Antibody Fv variants against large ribosomal subunit protein bL17

How does an antibody grip a surface where acidic and basic side chains sit close together, with hydrophobic ones among them? That was the problem at this site on large ribosomal subunit protein bL17, where a charge that suits one residue can repel its neighbour. Every structure and every gain, loss or tie described here was computed rather than measured.

Target sequence: MARKLGRTTDHRMALLRNLASDLIIHERIETTEAKAKELKSVVEKMITLGKRGDLHARRQASSFLYNQEANENESVIQKLFDDVAPRYEDRQGGYTRVLKLGARQGDGANMAIIELV

Starting Fv: VH: QVQLQQSGPRLVRPSQTLSLTCAISGDSINSKKAYWSWIRQSPSRGLEWLGRTRFYTKFFNDYAVSVKSRITVNPDTSRNQFTLQLNSVTPEDTALYYCARQPSRASGGLPDAFDYWGQGTLVTVSS VL: QSALTQPASVSGSPGQSITISCTGTSSDVGGILLVNWYQQHPDKAPKVLLYENDKRPSGVSSRFSGSKSGNTASLTISGLQAEDQADYHCSSDLIKFTWVFGGGTKLTVL

Predicted structure:
């Protein structure tokens, strides 16, 4: 079951797709601890698809990630398959880590950094 | 053991291109377990990371925003070396330049630490 | 204009403990999560002293320890010795593997 994040299912999925794309683009993002844990599973699946590298895996990743520019002349999908996933060819799992930041001022939400390893 | 040996001119005139070479022994420029960086040091700015080259399926470069429009790092697998090119230099580019190795995060070494450094090359930019 | 602030100098007597701080600005969220420390003797390249806040590479004395609290990382040198007289630099990456160094701290052993 999806976690309760206080948003509709469509908004929750749009947020996850954006955060996953941002994590691949920037390789480190700040978010709530709850979102970071959910994002860890999602992005690691994307990296596993990138390690397969075949057309089917590329199609699966493209159906989830927003295909925006990661940097000059490189899409998020290109970055995932050509740069990010090859880094982990000798590794199974554990492609991200979550670093806890503690509660933020204001609403006290538990914050974290999620980054590519 | 890894060693980095630098070479290149020590005097460069303003508006010209600064070019330095770092030769690698004890490791390979196309190792997937290491990144290869240029770092400079000046009294006014301290240590300043400039950019790197890294290899996975091909060479990728990452550059500091402050120099991104002027910098190129060129790997050379046949000579096991990499070069720094910094275009349109000014006296503010006068510094002690280092090359350095950085274990990749995936390698499990000293991730993000610069563990081997070249001997340093003091480059003066003046007319 | 480093995003990481260090004191310009610190001093101590042999046998004492000293601490060198490294503080990020509030605008550099995430930029001081994992800090590396380097020791640099005169006319030499920096050498890794600590990585990931408090981890020591093989060959580094246990007299060197690290910690992090909030947006401040600290290097502590216990049992200060004359050979510890050097410059000390902190570093951290900010975003997309852009590394930033502190301005450096000159340690004088009295």
């Amino acid at each position: 079951m999806a976690r309760k994040l206080g948003r509709t299912t469509d908004h929750r999925m749009a947020l996850l797709r954006n955060l996953a794309s941002d994590l691949i683009i920037h390789e480190r993002i700040e978010t709530t601890e709850a979102k970071a844990k959910e994002l860890k599973s999602v992005v690691e699946k994307m990296i596993t698809l990138g390690k397969r590298g075949d057309l089917h895996a590329r199609r699966q990743a493209s159906s989830f990630l927003y295909n925006q520019e990661a940097n000059e002349n490189e899409s998020v999908i290109q970055k995932l398959f050509d740069d990010v996933a090859p880094r982990y060819e000798d590794r199974q799992g554990g492609y991200t880590r979550v670093l806890k930041l503690g509660a933020r001022q204001g609403d006290g939400a538990n914050m974290a950094i999620i980054e590519l390893v | 053991q890894v060693q980095l040996q630098q070479s290149g001119p020590r005097l460069v005139r303003p508006s010209q291109t600064l070019s330095l070479t770092c030769a690698i022994s004890g490791d390979s420029i196309n190792s997937k377990k290491a990144y290869w960086s240029w770092i400079r040091q000046s009294p006014s700015r301290g240590l300043e990371w400039l950019g790197r080259t890294r290899f996975y399926t091909k060479f990728f470069n990452d550059y500091a925003v402050s120099v991104k429009s002027r910098i190129t790092v060129n790997p050379d697998t046949s000579r096991n070396q990499f070069t720094l090119q910094l275009n349109s230099v000014t006296p503010e580019d006068t510094a002690l330049y280092y090359c350095a190795r950085q274990p990749s995060r995936a390698s499990g070494g000293l991730p993000d630490a610069f563990d081997y450094w070249g001997q340093g090359t003091l480059v003066t930019v003046s007319s | 204009q480093s995003a990481l602030t260090q004191p310009a100098s610190v001093s101590g007597s042999p046998g004492q403990s000293i601490t060198i701080s490294c503080t990020g600005t509030s605008s550099d969220v995430g930029g001081i999560l994992l800090v590396n420390w380097y020791q640099q003797h005169p006319d030499k390249a920096p050498k890794v002293l600590l990585y990931e806040n408090d981890k020591r590479p093989s060959g580094v004395s246990s007299r060197f320890s690290g910690s992090k609290s909030g947006n401040t990382a600290s290097l502590t040198i216990s049992g200060l010795q004359a050979e510890d007289q050097a410059d000390y630099h902190c570093s951290s990456d900010l975003i997309k593997f852009t590394w930033v160094f502190g301005g450096g701290t000159k340690l004088t052993v009295l």

HC and LC mark the antibody's heavy and light chains, each numbered sequentially, and residues without either label belong to bL17. Each mutant was made from and compared with the template, meaning the best design up to that point.

1. HC Ala106Lys replaced a small CDR-H3 residue that rested against Tyr88. The calculation disfavored it. No reliable binding pose emerged, but a long cation may have been hard to accommodate near Arg87.

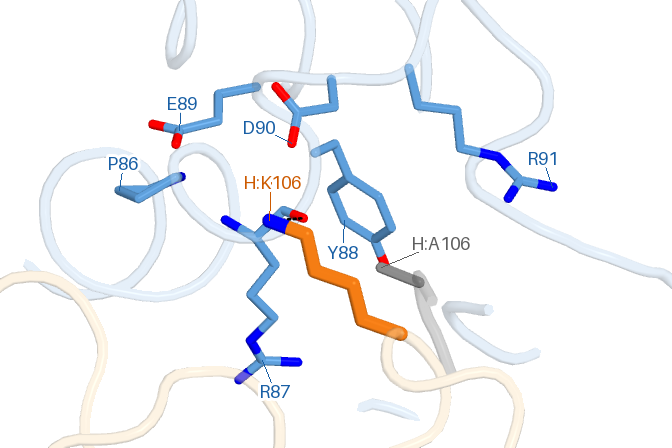
HC Ala106Lys, with the old side chain in gray, the new one in orange and target residues Pro86 through Arg91 in blue. Dashes in these pictures mark polar contacts in a single prediction; a bond that most other predictions lack is treated as absent in the text.

2. HC Arg105Pro removed a CDR-H3 arginine that paired with Glu115, hydrogen-bonded to the Leu116 backbone and touched Val117, while lying close to Arg28 and Arg97. The mutation was predicted to be harmless but no better, and was not kept. Proline retained only the Val117 contact, and packing was lost between HC Lys32 and Glu89 and between HC Ala106 and Tyr88. Relief of charge repulsion, plus new contacts from HC Thr57 and HC Phe60 to Asp82, may have offset those losses.

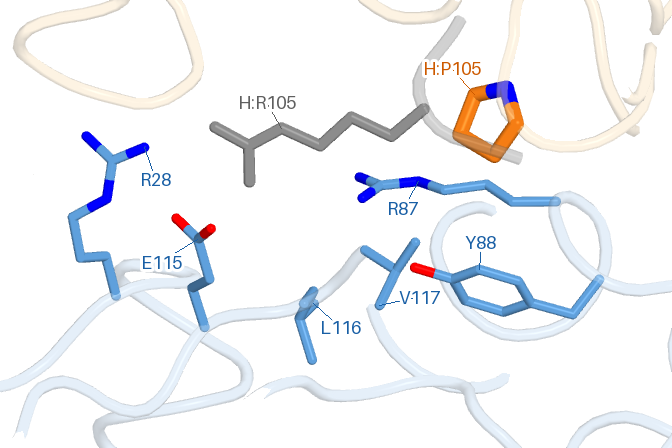
HC Arg105Pro, shown with target Arg28, Glu115, Leu116 and Val117.

3. HC Lys32Arg altered a CDR-H1 lysine that lay against Glu89 and formed a salt bridge with it. This was expected to hurt. The complex could not be modelled with confidence even though the charge was conserved, which suggested that side-chain shape mattered too.

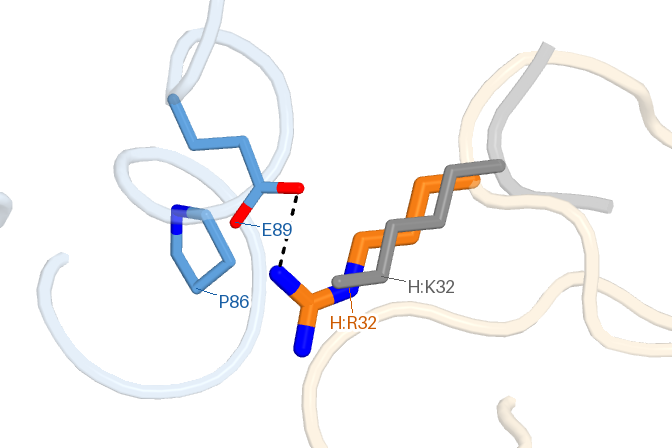
HC Lys32Arg beside target Pro86 and Glu89.

4. HC Lys32His exchanged the same partner of Glu89 for an imidazole. The swap was predicted to be harmful and gave no dependable pose. Being shorter and mostly neutral, histidine was probably a poor substitute in the salt bridge.

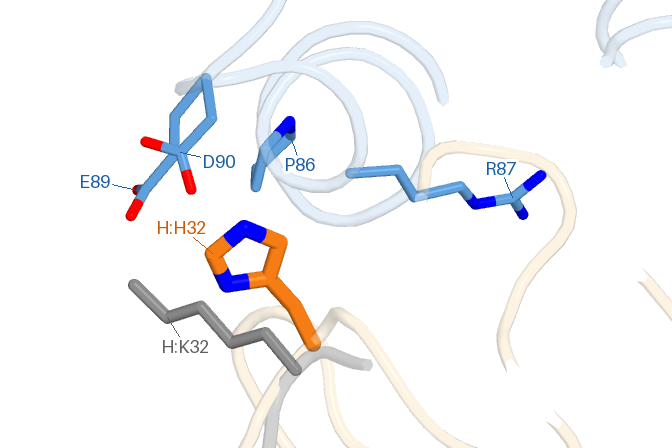
HC Lys32His with target Pro86, Arg87, Glu89 and Asp90.

5. HC Arg105Met was combined with LC Leu34Pro. The arginine had contacted Glu115, Leu116 and Val117, while the CDR-L1 leucine only grazed Arg97, Leu99 and Glu115. The pair was predicted to destabilize the complex, and the Fv's placement became uncertain. Proline may have distorted CDR-L1, but neither mutation was tested alone.

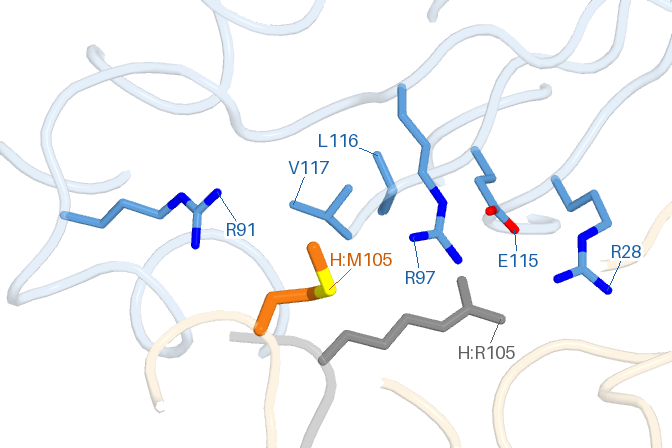
HC Arg105Met among target Arg28, Arg97, Glu115 and Val117.

6. LC Leu34Tyr enlarged the residue that had only just reached Arg97, Leu99 and Glu115. The modelled interface improved, and this mutant became the template. Tyrosine packed against all three strand residues and hydrogen-bonded to Arg97 and Glu115, while HC Thr57 gained contact with Asp82 and HC Ala106 with Arg87. The ring probably filled spare room, with a hydroxyl that suited partners of either charge.

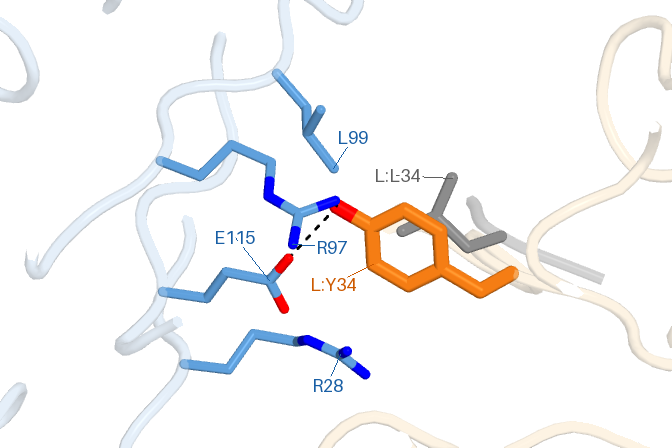
LC Leu34Tyr with target Arg28, Arg97, Leu99 and Glu115.

7. LC Leu94Glu put an acid at a CDR-L3 position whose backbone hydrogen-bonded to Arg28. The mutant was disfavored by the calculation, which found no convincing pose. A backbone contact did not explain this side-chain preference, though leucine may have supported the loop's shape.

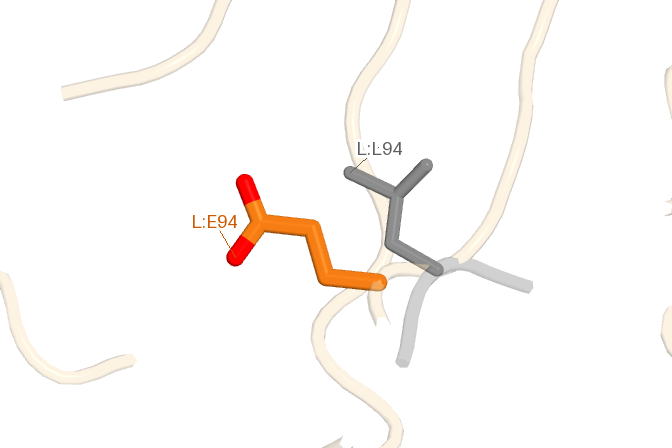
LC Leu94Glu, with no target residue near enough to draw.

8. HC Phe60Lys replaced a CDR-H2 ring that leaned on Asp83. The mutation was predicted to stabilize the complex and was carried forward. Lysine formed salt bridges with Glu74 and Asp83, and elsewhere LC Lys96 came into contact with Glu27. A flexible cation likely matched this acidic patch better than a nonpolar ring.

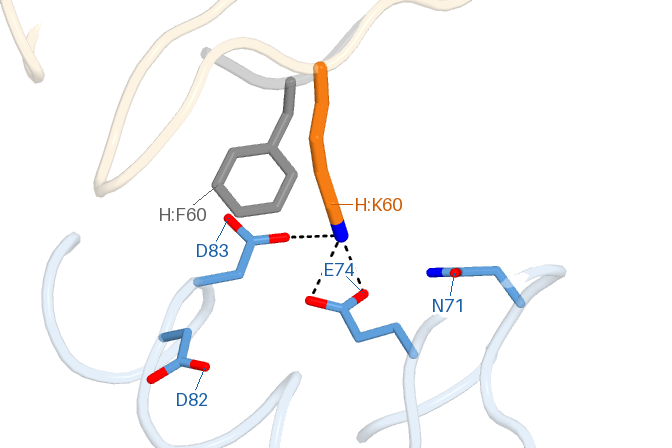
HC Phe60Lys near target Asn71, Glu74, Asp82 and Asp83.

9. HC Tyr56Glu changed a CDR-H2 aromatic that lay across Pro86 and Arg87 on a target helix. The modelled interface deteriorated. Glutamate still touched Arg87, but left Pro86 and sat against Asp83, so lost packing and repulsion between the acids were both plausible causes.

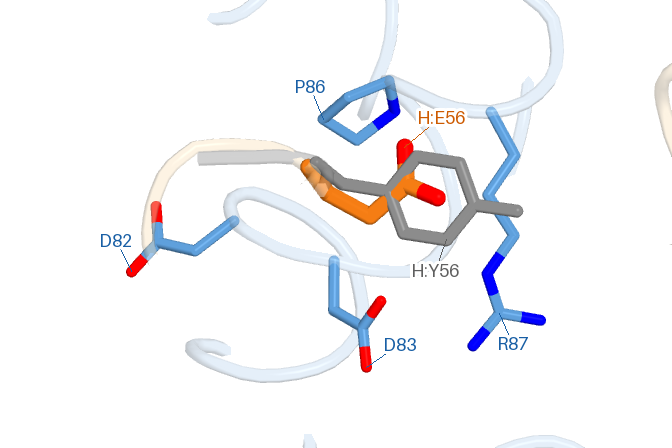
HC Tyr56Glu alongside target Asp82, Asp83, Pro86 and Arg87.

10. HC Arg105Pro was paired with LC Gly31Tyr. In this template the arginine bridged to Glu115 and touched Val117, still near Arg28 and Arg97, and the CDR-L1 glycine had no consistent contact. Together the mutations were expected to help, and both were kept. Tyrosine hydrogen-bonded to Glu30 and packed against it and Leu101, while proline stayed on Val117. LC Lys96 took up a salt bridge with Glu115, although LC Glu52 lost its bridge to Arg97 and HC Ala106 left Tyr88. Proline alone had been neutral on an earlier template, which hinted that the tyrosine mattered, but a joint effect remained possible.

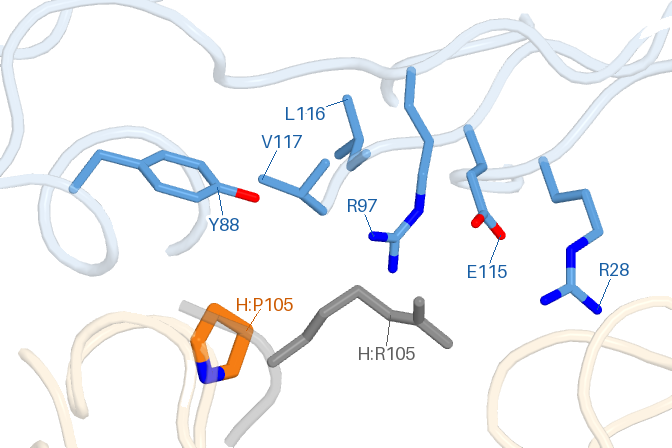
HC Arg105Pro with target Arg28, Tyr88, Arg97, Glu115 and Val117.

11. LC Gly30Arg added a long cation at a CDR-L1 position with no regular partner on bL17. Its predicted effect was neutral, so the template stood. Arginine found no lasting contact either, and presumably faced solvent.

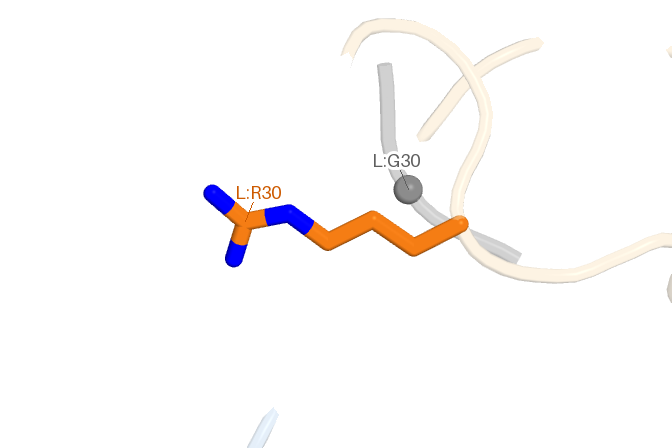
LC Gly30Arg, with no target residue within drawing range.

12. HC Lys60Phe restored the ring in place of the lysine that bridged to Glu74 and Asp83. The reversal was predicted to be harmful. Phenylalanine rested on Asp82 and Asp83 but could form no salt bridges, supporting the idea that charge mattered more than packing here.

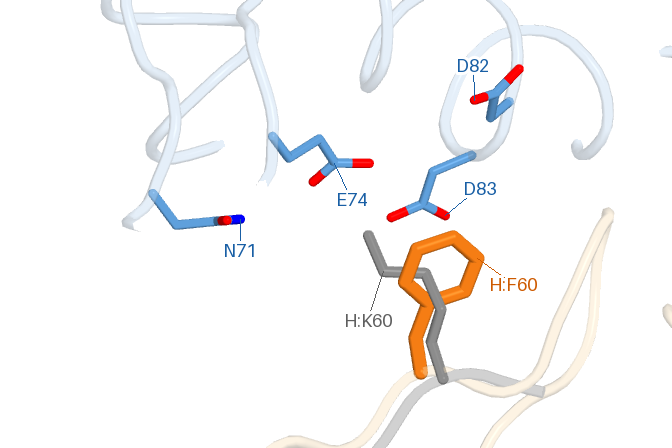
HC Lys60Phe near target Asn71, Glu74, Asp82 and Asp83.

13. LC Asp93Glu lengthened a CDR-L3 acid that held Arg28 through both a salt bridge and a backbone hydrogen bond. The extra methylene was expected to hurt. The backbone bond survived, but the salt bridge disappeared, as did the hydrogen bond from LC Tyr34 to Glu115. The pairing apparently depended on aspartate's shorter reach.

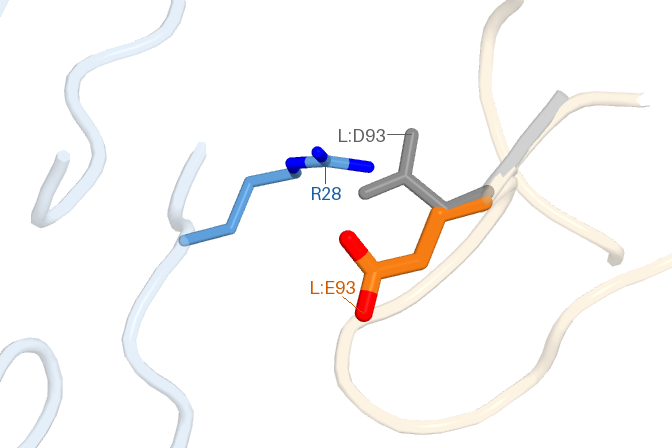
LC Asp93Glu next to target Arg28.

14. LC Leu33Asn put an amide in place of a CDR-L1 leucine nestled against Arg28, Leu99 and Ile113. The calculation strongly disfavored it, the largest setback so far, and produced no trustworthy pose. A polar group was probably a poor match for this largely hydrophobic patch on the strands.

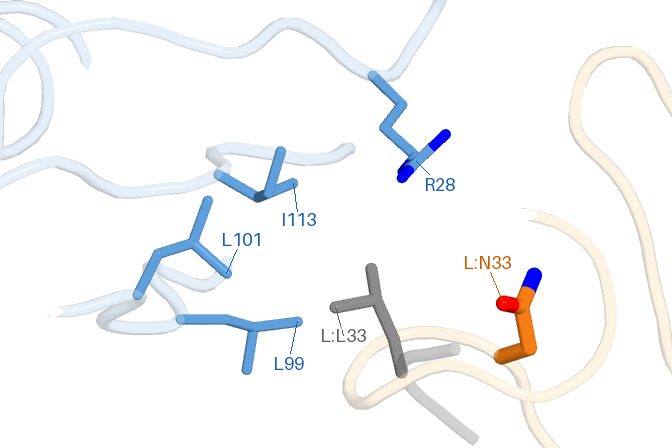
LC Leu33Asn among target Arg28, Leu99, Leu101 and Ile113.

15. LC Ile95Asn put an amide in place of a CDR-L3 isoleucine that merely brushed Arg28. It was predicted to be helpful and joined the template. Asparagine hardly touched Arg28 either, while LC Phe97 gained contact with His26 and LC Asp93 lost its backbone bond to Arg28. These contacts did not clearly explain the gain.

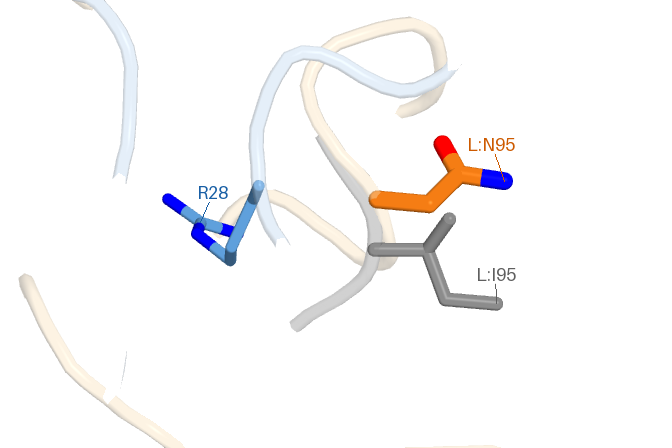
LC Ile95Asn next to target Arg28.

Mutant 15 was the best design overall, with a confidently modelled interface that was strongly favored over the starting one. It carried HC Phe60Lys, HC Arg105Pro, LC Gly31Tyr, LC Leu34Tyr and LC Ile95Asn.

Final Fv: VH: QVQLQQSGPRLVRPSQTLSLTCAISGDSINSKKAYWSWIRQSPSRGLEWLGRTRFYTKFKNDYAVSVKSRITVNPDTSRNQFTLQLNSVTPEDTALYYCARQPSPASGGLPDAFDYWGQGTLVTVSS VL: QSALTQPASVSGSPGQSITISCTGTSSDVGYILYVNWYQQHPDKAPKVLLYENDKRPSGVSSRFSGSKSGNTASLTISGLQAEDQADYHCSSDLNKFTWVFGGGTKLTVL

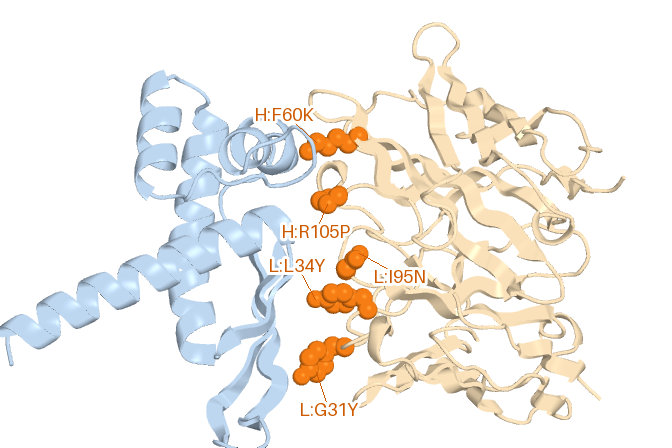
The whole final complex, with bL17 in pale blue, the Fv in pale orange and side chains that differ from the start as orange spheres.

On the target's strands, the predictions favored hydrophobic and aromatic cover from CDR-L1: LC Leu33 on Leu99 and Ile113, and LC Tyr34 bonding to Arg97 and Glu115. LC Tyr31 on Glu30 and Leu101 was favored together with HC Pro105 on Val117. Along the helix, the preferred residues were aromatic HC Tyr56 over Pro86 and small HC Ala106 beside Arg87.

Charges did best in the models where sign and reach both matched a partner, as with HC Lys60 and Glu74/Asp83, HC Lys32 and Glu89, and LC Asp93 and Arg28. Even charge-preserving swaps were disfavored at the last two. The calculations also argued against glutamate at HC 56 or LC 94, lysine at HC 106 and, most of all, a polar replacement such as asparagine for LC Leu33.